A binder for this site on a bacterial DUF1795 domain-containing protein faced a problem of mixed chemistry. The target's strands offered nonpolar side chains interspersed with arginines and glutamates, and the neighboring loops were rich in acids. Covering the nonpolar surface meant approaching charged groups, which are costly to take out of water unless they gain a partner.

Target sequence: MSVQTPSRIHFFSWHTKVSLELPVGFEEASESPEVNAAMYADDLDEDDPLGGRVLVRASAVPDGDETAWQRLADESAGLPGRETVWRRDLEVDGLDVRMQLLRYAQDDIDVEVVRLEAFAQAADVVFSITGLAPADRQDEYVPGYEHAVTTARFVLL

Starting binder, a 63-residue minibinder: QGFRLFYKNPEKNEIGIKIYLSLFGIPDTKPVIEEVKKVDPDDPEEIRSLVNNYLLEVLRRRQ

Folding the sequences together gives this model.
């Protein structure tokens, strides 16, 4: 069995950089600088729209809101039909991070999904890392998404 | 060639767009799907433009 190491990516947005180790087999699928985000995916050449996806995003903190990272996590978890499978507060790279695993039916495509989300805040920016996968492939994807979160580095430039 | 979210099979392409937008928390994809149907499915850069312009519009309104 061949073992590959995760690749570290660097995502630059505004005056910040986020770096993290992508799950094995993931590569950049989309770069969206106008919305301060980049998406990574596995199975791009396999023609599988329901493969794993990771989004890295930076968002401006409105009006000095020091708790935006917690509020955004709560708002996501509170959307109708979402089950919170677990939530963990942890420290990553000196920042407090809220990480949660949600489960729900993706309305438009009749697929149950799991969504791993992590929110952190540095100065006037909220960083988010979101991993999505079909719920029946949770064990295949979620450990890699957790690894991406725990290896994250958040830099004010 | 940086935008592989969207597939030649129109049904799979629609699913890919829905998944992409769902990562941003956007459930309503109908307006952009209607626009994507009008372009060549082998033109990923035009599809990217349409999807990201829609995304920008929705996120701007949420400020």
């Amino acid at each position: 069995m061949s073992v590959q190491t995760p690749s570290r990516i660097h995502f630059f947005s505004w005056h910040t950089k986020v770096s993290l180790e992508l799950p094995v087999g993931f590569e950049e699928a989309s770069e969206s600088p106008e919305v301060n985000a980049a998406m990574y995916a596995d199975d791009l050449d396999e023609d599988d729209p329901l493969g794993g996806r990771v989004l890295v995003r930076a968002s401006a903190v409105p009006d000095g809101d020091e708790t935006a990272w917690q509020r955004l996590a709560d708002e996501s978890a509170g959307l109708p039909g979402r089950e919170t499978v677990w939530r963990r507060d942890l420290e990553v790279d000196g920042l407090d991070v809220r990480m949660q695993l949600l489960r729900y039916a993706q309305d438009d495509i009749d697929v149950e999904v799991v969504r791993l989300e992590a929110f952190a805040q540095a100065a006037d920016v909220v960083f988010s890392i979101t991993g999505l996968a079909p719920a029946d492939r949770q064990d295949e994807y979620v450990p890699g998404y957790e690894h991406a979160v725990t290896t994250a580095r958040f830099v004010l430039l | 060639q940086g935008f592989r979210l969207f597939y030649k099979n129109p049904e799979k392409n629609e699913i890919g767009i829905k998944i992409y937008l769902s990562l941003f928390g956007i459930p309503d994809t109908k307006p952009v799907i209607e626009e994507v149907k009008k372009v060549d499915p082998d033109d990923p850069e035009e599809i990217r433009s349409l999807v990201n312009n829609y995304l920008l519009e929705v996120l701007r309104r949420r400020q």

The starting design met the target through its N-terminal loop, helix 1 and part of helix 3. Each candidate was made from the running best and compared with it. All structures and outcomes here were computed, and no affinity was measured.

## Candidate 1: the N-terminal loop and helix 1

Arg4→Lys and Leu5→Ile in the loop, with Leu23→Phe in helix 1, had a large negative predicted effect. Arg4 had made a backbone hydrogen bond with target Ala29, Leu5 had rested on target Met39, and Leu23 had lain among the target's Met39, Arg53, Leu55 and Leu132. The variant could not be placed reliably, and the loss could not be assigned to any one substitution.

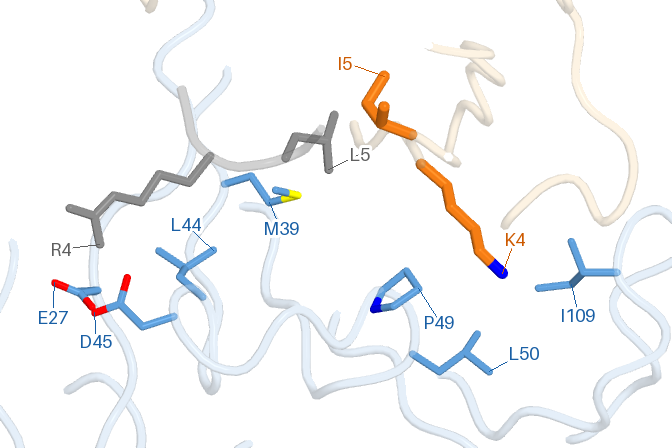
Arg4→Lys and Leu5→Ile, overlaid on the earlier pose, with old side chains gray, new ones orange, and target residues, including Met39 and Leu44, blue. Here and below, any dashes link polar atoms that lie close in one sampled model; the description keeps to bonds found in a majority of the models.

## Candidate 2: lysine at position 23

For Leu23→Lys alone, the predicted effect was strongly negative. Besides its packing, this helix 1 leucine had hydrogen-bonded through its backbone to target Arg115. Lysine yielded no dependable binding geometry, plausibly because it brought a positive charge into a partly nonpolar hollow already flanked by target arginines.

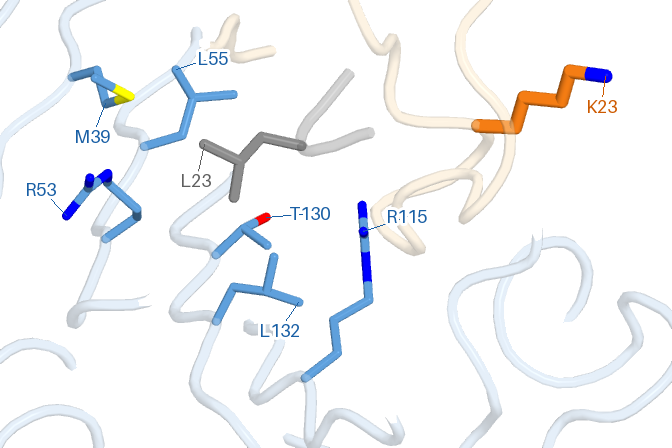
Leu23→Lys, overlaid on the earlier pose, with target Met39, Arg53, Leu55 and Arg115.

## Candidate 3: the loop after helix 1

Pro27→Thr had a positive predicted effect and became the running best. Both residues only grazed target Asp108. Elsewhere, binder Ser22 gained a hydrogen bond to target Gln106, while binder Tyr7 and Ile15 lost some packing. Removing proline's backbone constraint may have let the helix end settle differently, although direct contacts did not explain the gain.

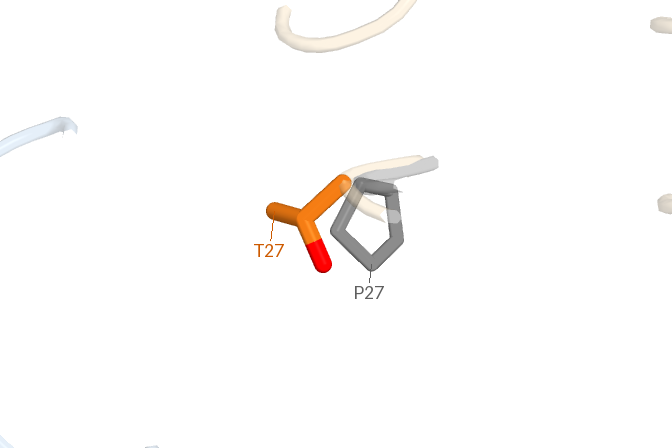
Pro27→Thr, with no target residue close enough to be drawn.

## Candidate 4: a ring at position 5

The predicted effect of Leu5→Phe, in the N-terminal loop, was neutral. Leucine only brushed target Met39 in the running best, whereas phenylalanine packed against it. Aromatic rings pair well with methionine, but the closer contact brought no advantage, and leucine stayed.

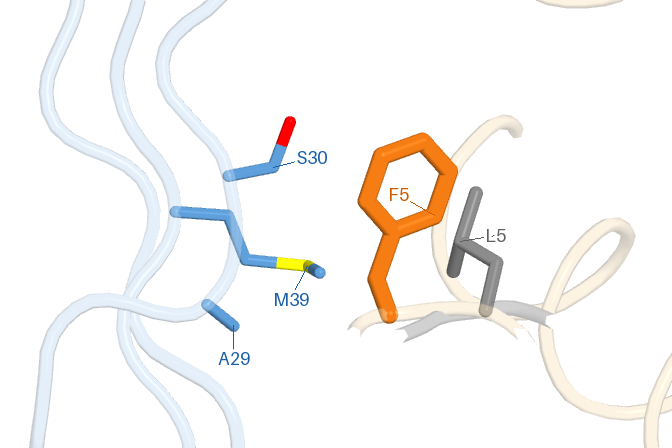
Leu5→Phe beside target Ala29, Ser30 and Met39.

## Candidate 5: an acid in helix 3

Leu56→Glu was predicted to make essentially no difference and was not kept. Glutamate preserved leucine's packing on target Glu34 and Val35, despite bringing like charges together. Perhaps its methylene groups supplied the contact while water screened the carboxylate.

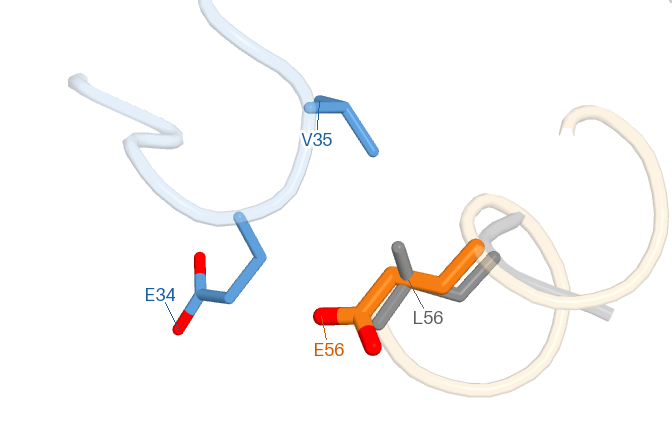
Leu56→Glu beside target Glu34 and Val35.

## Candidate 6: tryptophan at position 24

With Phe24→Trp in helix 1, the predicted effect was negative. Both rings lay against the target's Val35, Ala37, Leu55 and Arg57, while binder Ile15 lost its contact with target Leu50. The bulkier indole reached no new partner and may have nudged the helix out of its preferred position.

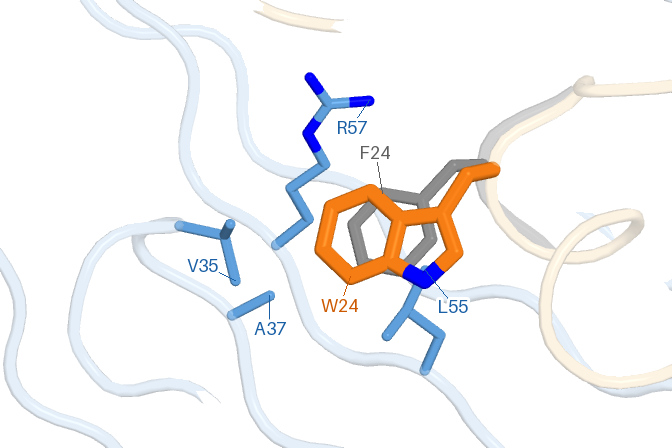
Phe24→Trp among target Val35, Ala37, Leu55 and Arg57.

## Candidate 7: tyrosine at position 18

A large negative predicted effect followed Lys18→Tyr in helix 1. Lysine had packed along target Asp108 and Ile109 and hydrogen-bonded to the Asp108 backbone. With tyrosine, the binder's placement became uncertain. A flexible, positive side chain probably suited this acidic loop better than a rigid, neutral ring.

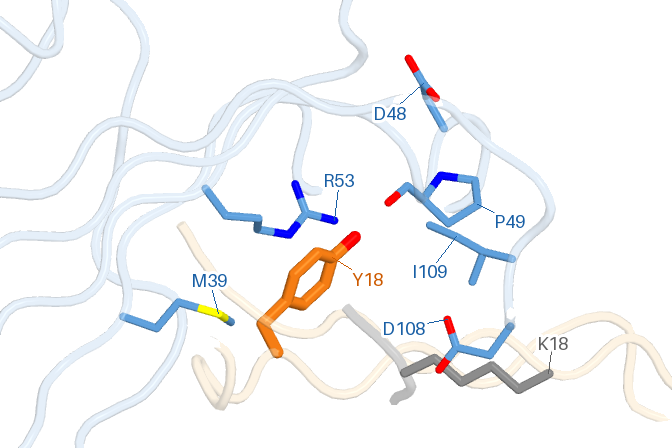
Lys18→Tyr, overlaid on the earlier pose, with target Pro49, Asp108 and Ile109.

## Candidate 8: the N-terminus

Gln1→Arg was neutral in its predicted effect, so the running best stood. Glutamine had skimmed target Glu28, and arginine found no lasting partner. Nearby acids did not guarantee a salt bridge, presumably because a chain end moves freely.

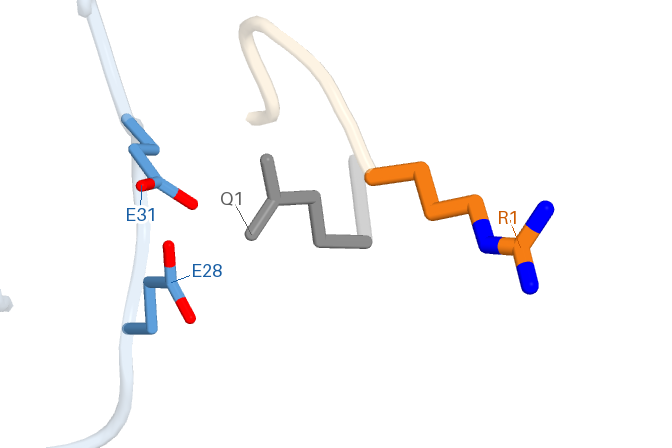
Gln1→Arg near target Glu28 and Glu31.

## Candidate 9: histidine at position 16

For Gly16→His in helix 1, the predicted effect was positive, making this the new running best. Glycine had scarcely reached target Pro49, whereas histidine packed on it and hydrogen-bonded to target Asp47. Binder Ile15 and Ile19 also traded target Leu50 for other contacts. The imidazole likely filled vacant space with a group suited to polar surroundings, and replacing glycine may have steadied the helix.

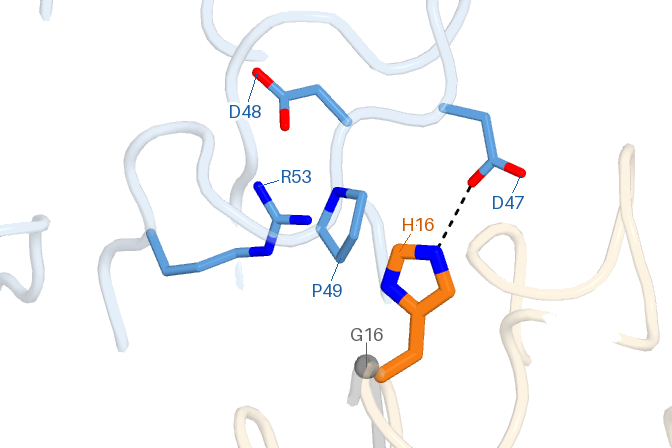
Gly16→His beside target Asp47, Asp48, Pro49 and Arg53.

## Candidate 10: positions 3, 19 and 23

Phe3→Tyr in the N-terminal loop, with Ile19→Val and Leu23→Ile in helix 1, gave a sharply negative predicted effect. Phe3 had covered target Ser30, Ile19 had touched target Pro49 and Ile109, and Leu23 had filled its hollow. No trustworthy complex emerged. Branching nearer the backbone could have spoiled the fit at position 23, but that substitution was not isolated.

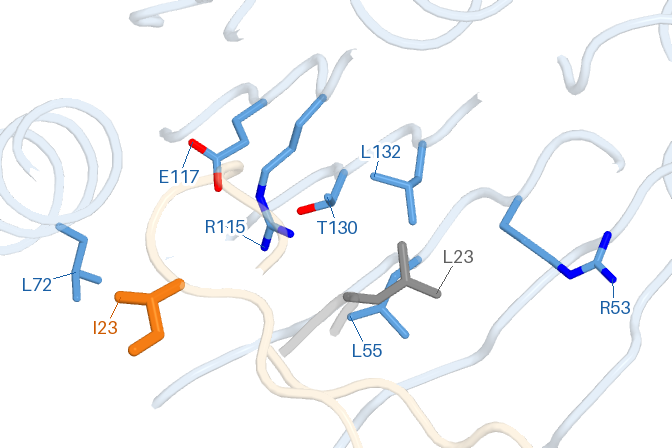
Leu23→Ile, overlaid on the earlier pose, with target Arg53, Leu55, Arg115 and Leu132.

## Candidate 11: isoleucine at position 24

The predicted effect of Phe24→Ile was large and negative. This helix 1 residue still touched target Leu55 and gained a backbone hydrogen bond to target Arg57, but no longer packed on Val35, Ala37 or Arg57. Binder His16 also lost its contacts with target Asp47 and Pro49. Taken with the tryptophan result, this suggested that the patch needed phenylalanine's size and shape as well as its hydrophobicity.

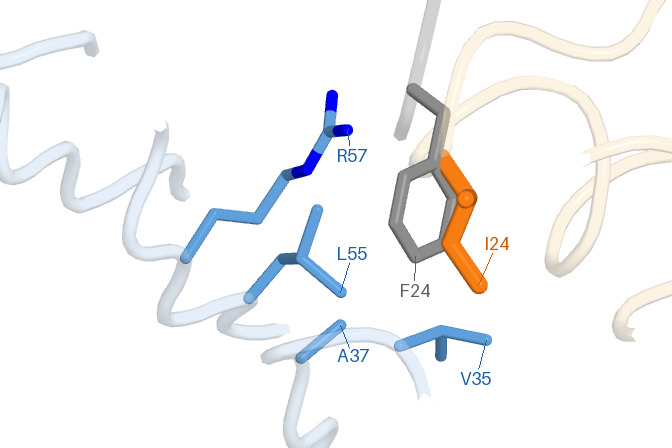
Phe24→Ile among target Val35, Ala37, Leu55 and Arg57.

## Candidate 12: positions 9, 16 and 24

Combining Asn9→Arg in the N-terminal loop with His16→Lys and Phe24→Asp in helix 1 had a strongly negative predicted effect. Asn9 had been marginally near target Asp47, while His16 and Phe24 had been well engaged. The new contacts could not be established. Putting a carboxylate on the largely nonpolar patch under Phe24 was a plausible cause, though the other substitutions may have contributed.

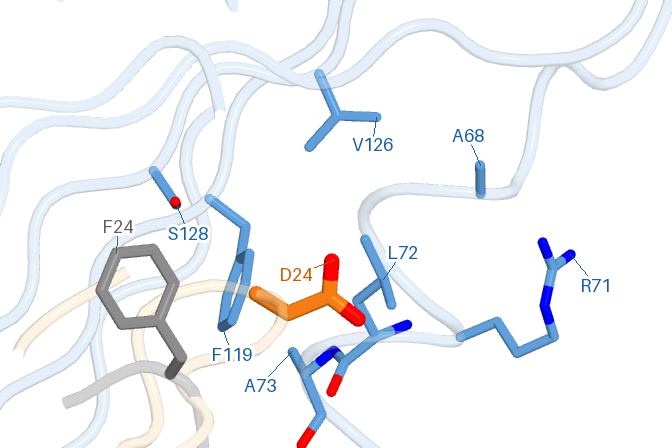
Phe24→Asp, overlaid on the earlier pose, with target Arg71, Leu72 and Phe119.

## Candidate 13: positions 3, 23 and 24

Phe3→Val in the loop, plus Leu23→Val and Phe24→Trp in helix 1, was heavily negative in predicted effect. Side chains shrank at the contact with target Ser30 and in the hollow, and no credible arrangement was found. Tryptophan alone had cost less in an earlier background, hinting that one or both valines added to the damage.

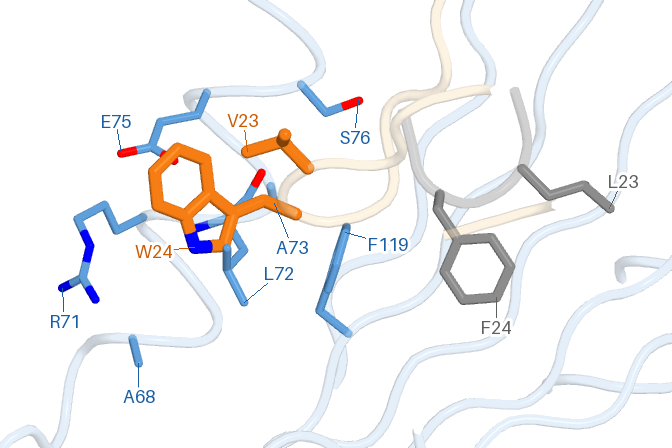
Leu23→Val and Phe24→Trp, overlaid on the earlier pose, with target Arg71, Leu72 and Phe119.

## Candidate 14: positions 2, 5 and 23

For Gly2→Phe and Leu5→Tyr in the loop, with Leu23→Glu in helix 1, the predicted effect was again large and negative. The binder shifted on the target. Phe2, like glycine, made only glancing contact, and Tyr5 lost leucine's packing on target Ala29 and Met39. Glu23 formed a salt bridge with target Arg115 but, of leucine's packing partners, kept only Leu55. The charge pair apparently could not offset the combined losses.

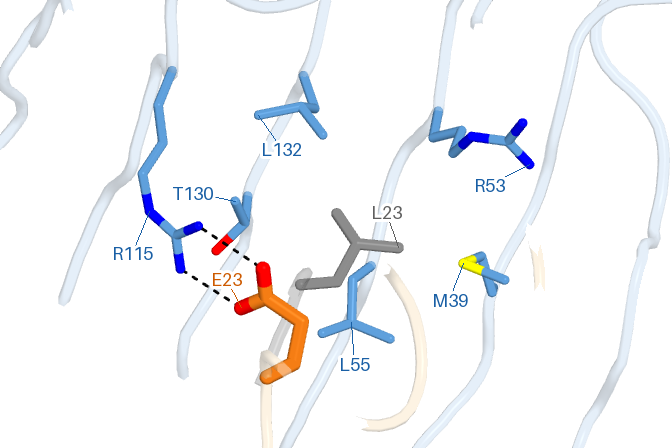
Leu23→Glu with target Met39, Arg53, Leu55 and Arg115.

## Candidate 15: positions 5, 16 and 29

Leu5→Ile in the loop, His16→Ser in helix 1 and Thr29→Lys in helix 2 together produced a large negative predicted effect. Leu5 had packed on target Ala29 and Met39, His16 had engaged target Asp47 and Pro49, and Thr29 had just reached target Asp108. Serine may have been too short to replace histidine, but without a reliable model the cause remained open.

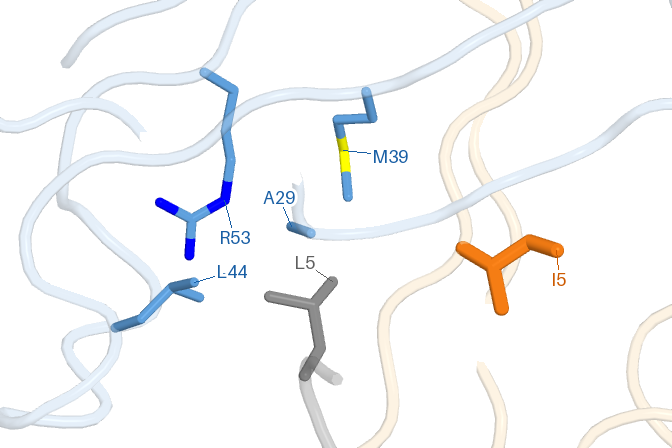
Leu5→Ile, overlaid on the earlier pose, with target Ala29, Met39 and Leu44.

## Candidate 16: arginine in helix 3

Asn52→Arg had a neutral predicted effect and was set aside. Asparagine had sat at the fringe of target Ser32 and Glu34. Arginine formed a salt bridge with Glu34, but binder Arg48 lost its own bridge to that acid, so one charge pair seemed simply to replace another.

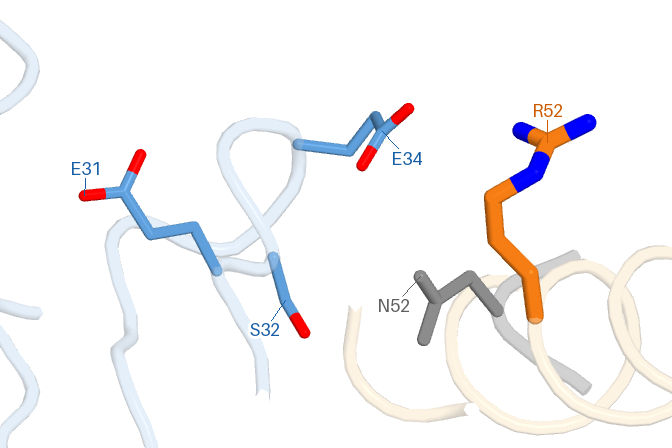
Asn52→Arg near target Glu31, Ser32 and Glu34.

## Candidate 17: positions 16, 46 and 52

The predicted effect was also neutral for His16→Met in helix 1 with Glu46→Lys and Asn52→Ser in helix 3, and none was carried forward. Methionine kept the packing on target Pro49 without the hydrogen bond to Asp47. Ser52 gained a hydrogen bond to target Glu34, and position 46 stayed out of contact. Filling space at position 16 may have mattered more than that particular bond, unless the other substitutions compensated.

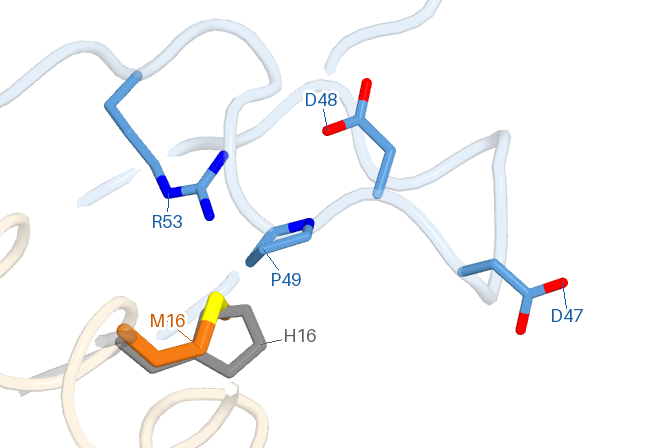
His16→Met beside target Asp47, Pro49 and Arg53.

## Candidate 18: positions 6, 46 and 48

Phe6→Arg in the N-terminal loop, with Glu46→Lys and Arg48→Glu in helix 3, had a positive predicted effect, and all were kept. Phe6 had lacked a stable partner, whereas Arg6 formed a salt bridge with target Glu27 and packed on Ala41, despite lying near target Arg53. Lys46 remained unengaged, and Glu48 gave up the bridge to target Glu34.

The loop also changed partners. Binder Arg4 lost its bonds to target Glu27, Glu28 and Ala29, while binder Gly2 and Tyr7 gained hydrogen bonds to the backbones of target Glu31 and Asp48, respectively. Arg6 offered a reasonable explanation for the gain, but it was never tested alone.

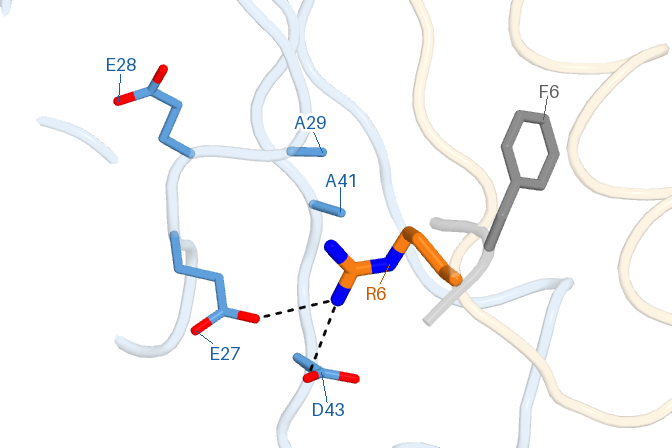
Phe6→Arg with target Glu27, Ala29 and Ala41.

## The resulting design

Candidate 18 was the best overall, carrying Phe6→Arg, Gly16→His, Pro27→Thr, Glu46→Lys and Arg48→Glu. Its predicted effect relative to the start was strongly positive, and its interface was modelled with confidence.

Final binder: QGFRLRYKNPEKNEIHIKIYLSLFGITDTKPVIEEVKKVDPDDPEKIESLVNNYLLEVLRRRQ

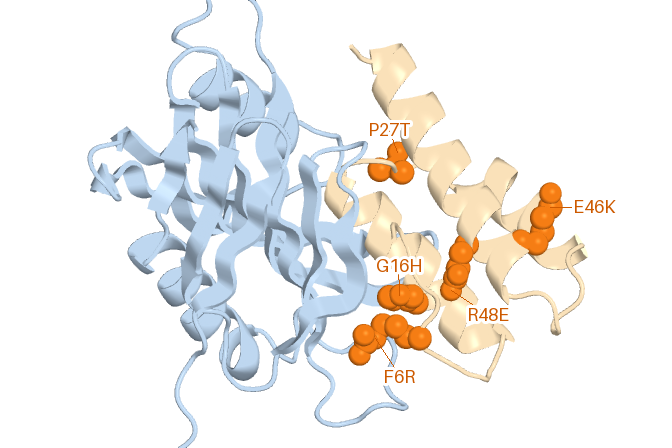
The final complex, with the target pale blue, the binder pale orange, and side chains that differ from the start as orange spheres.

## What the target asked of a binder

The predictions favored a closely fitted nonpolar center on helix 1. Binder Leu23 occupied the hollow around target Met39, Arg53 and Leu55, and Phe24 covered target Val35, Ala37, Leu55 and Arg57. Every candidate that altered either fared worse, though several carried other substitutions. Binder Ile19 and Tyr20 extended this surface, and the leucines at binder positions 55, 56 and 59 flanked target Val35.

Around that center, the predictions favored polar side chains able to pack as well as bond: Lys18 at target Asp108, Tyr7 and Lys12 along the loop containing target Asp47, and possibly Arg6 at target Glu27. Position 16 did better with histidine than glycine, and that histidine ended up bonded to target Arg53. Threonine was preferred to proline at position 27.

The predictions argued against charge or altered shape at positions 23 and 24, and against tyrosine at position 18. Added charges at positions 1, 52 and 56 brought no predicted benefit, even where a new salt bridge formed.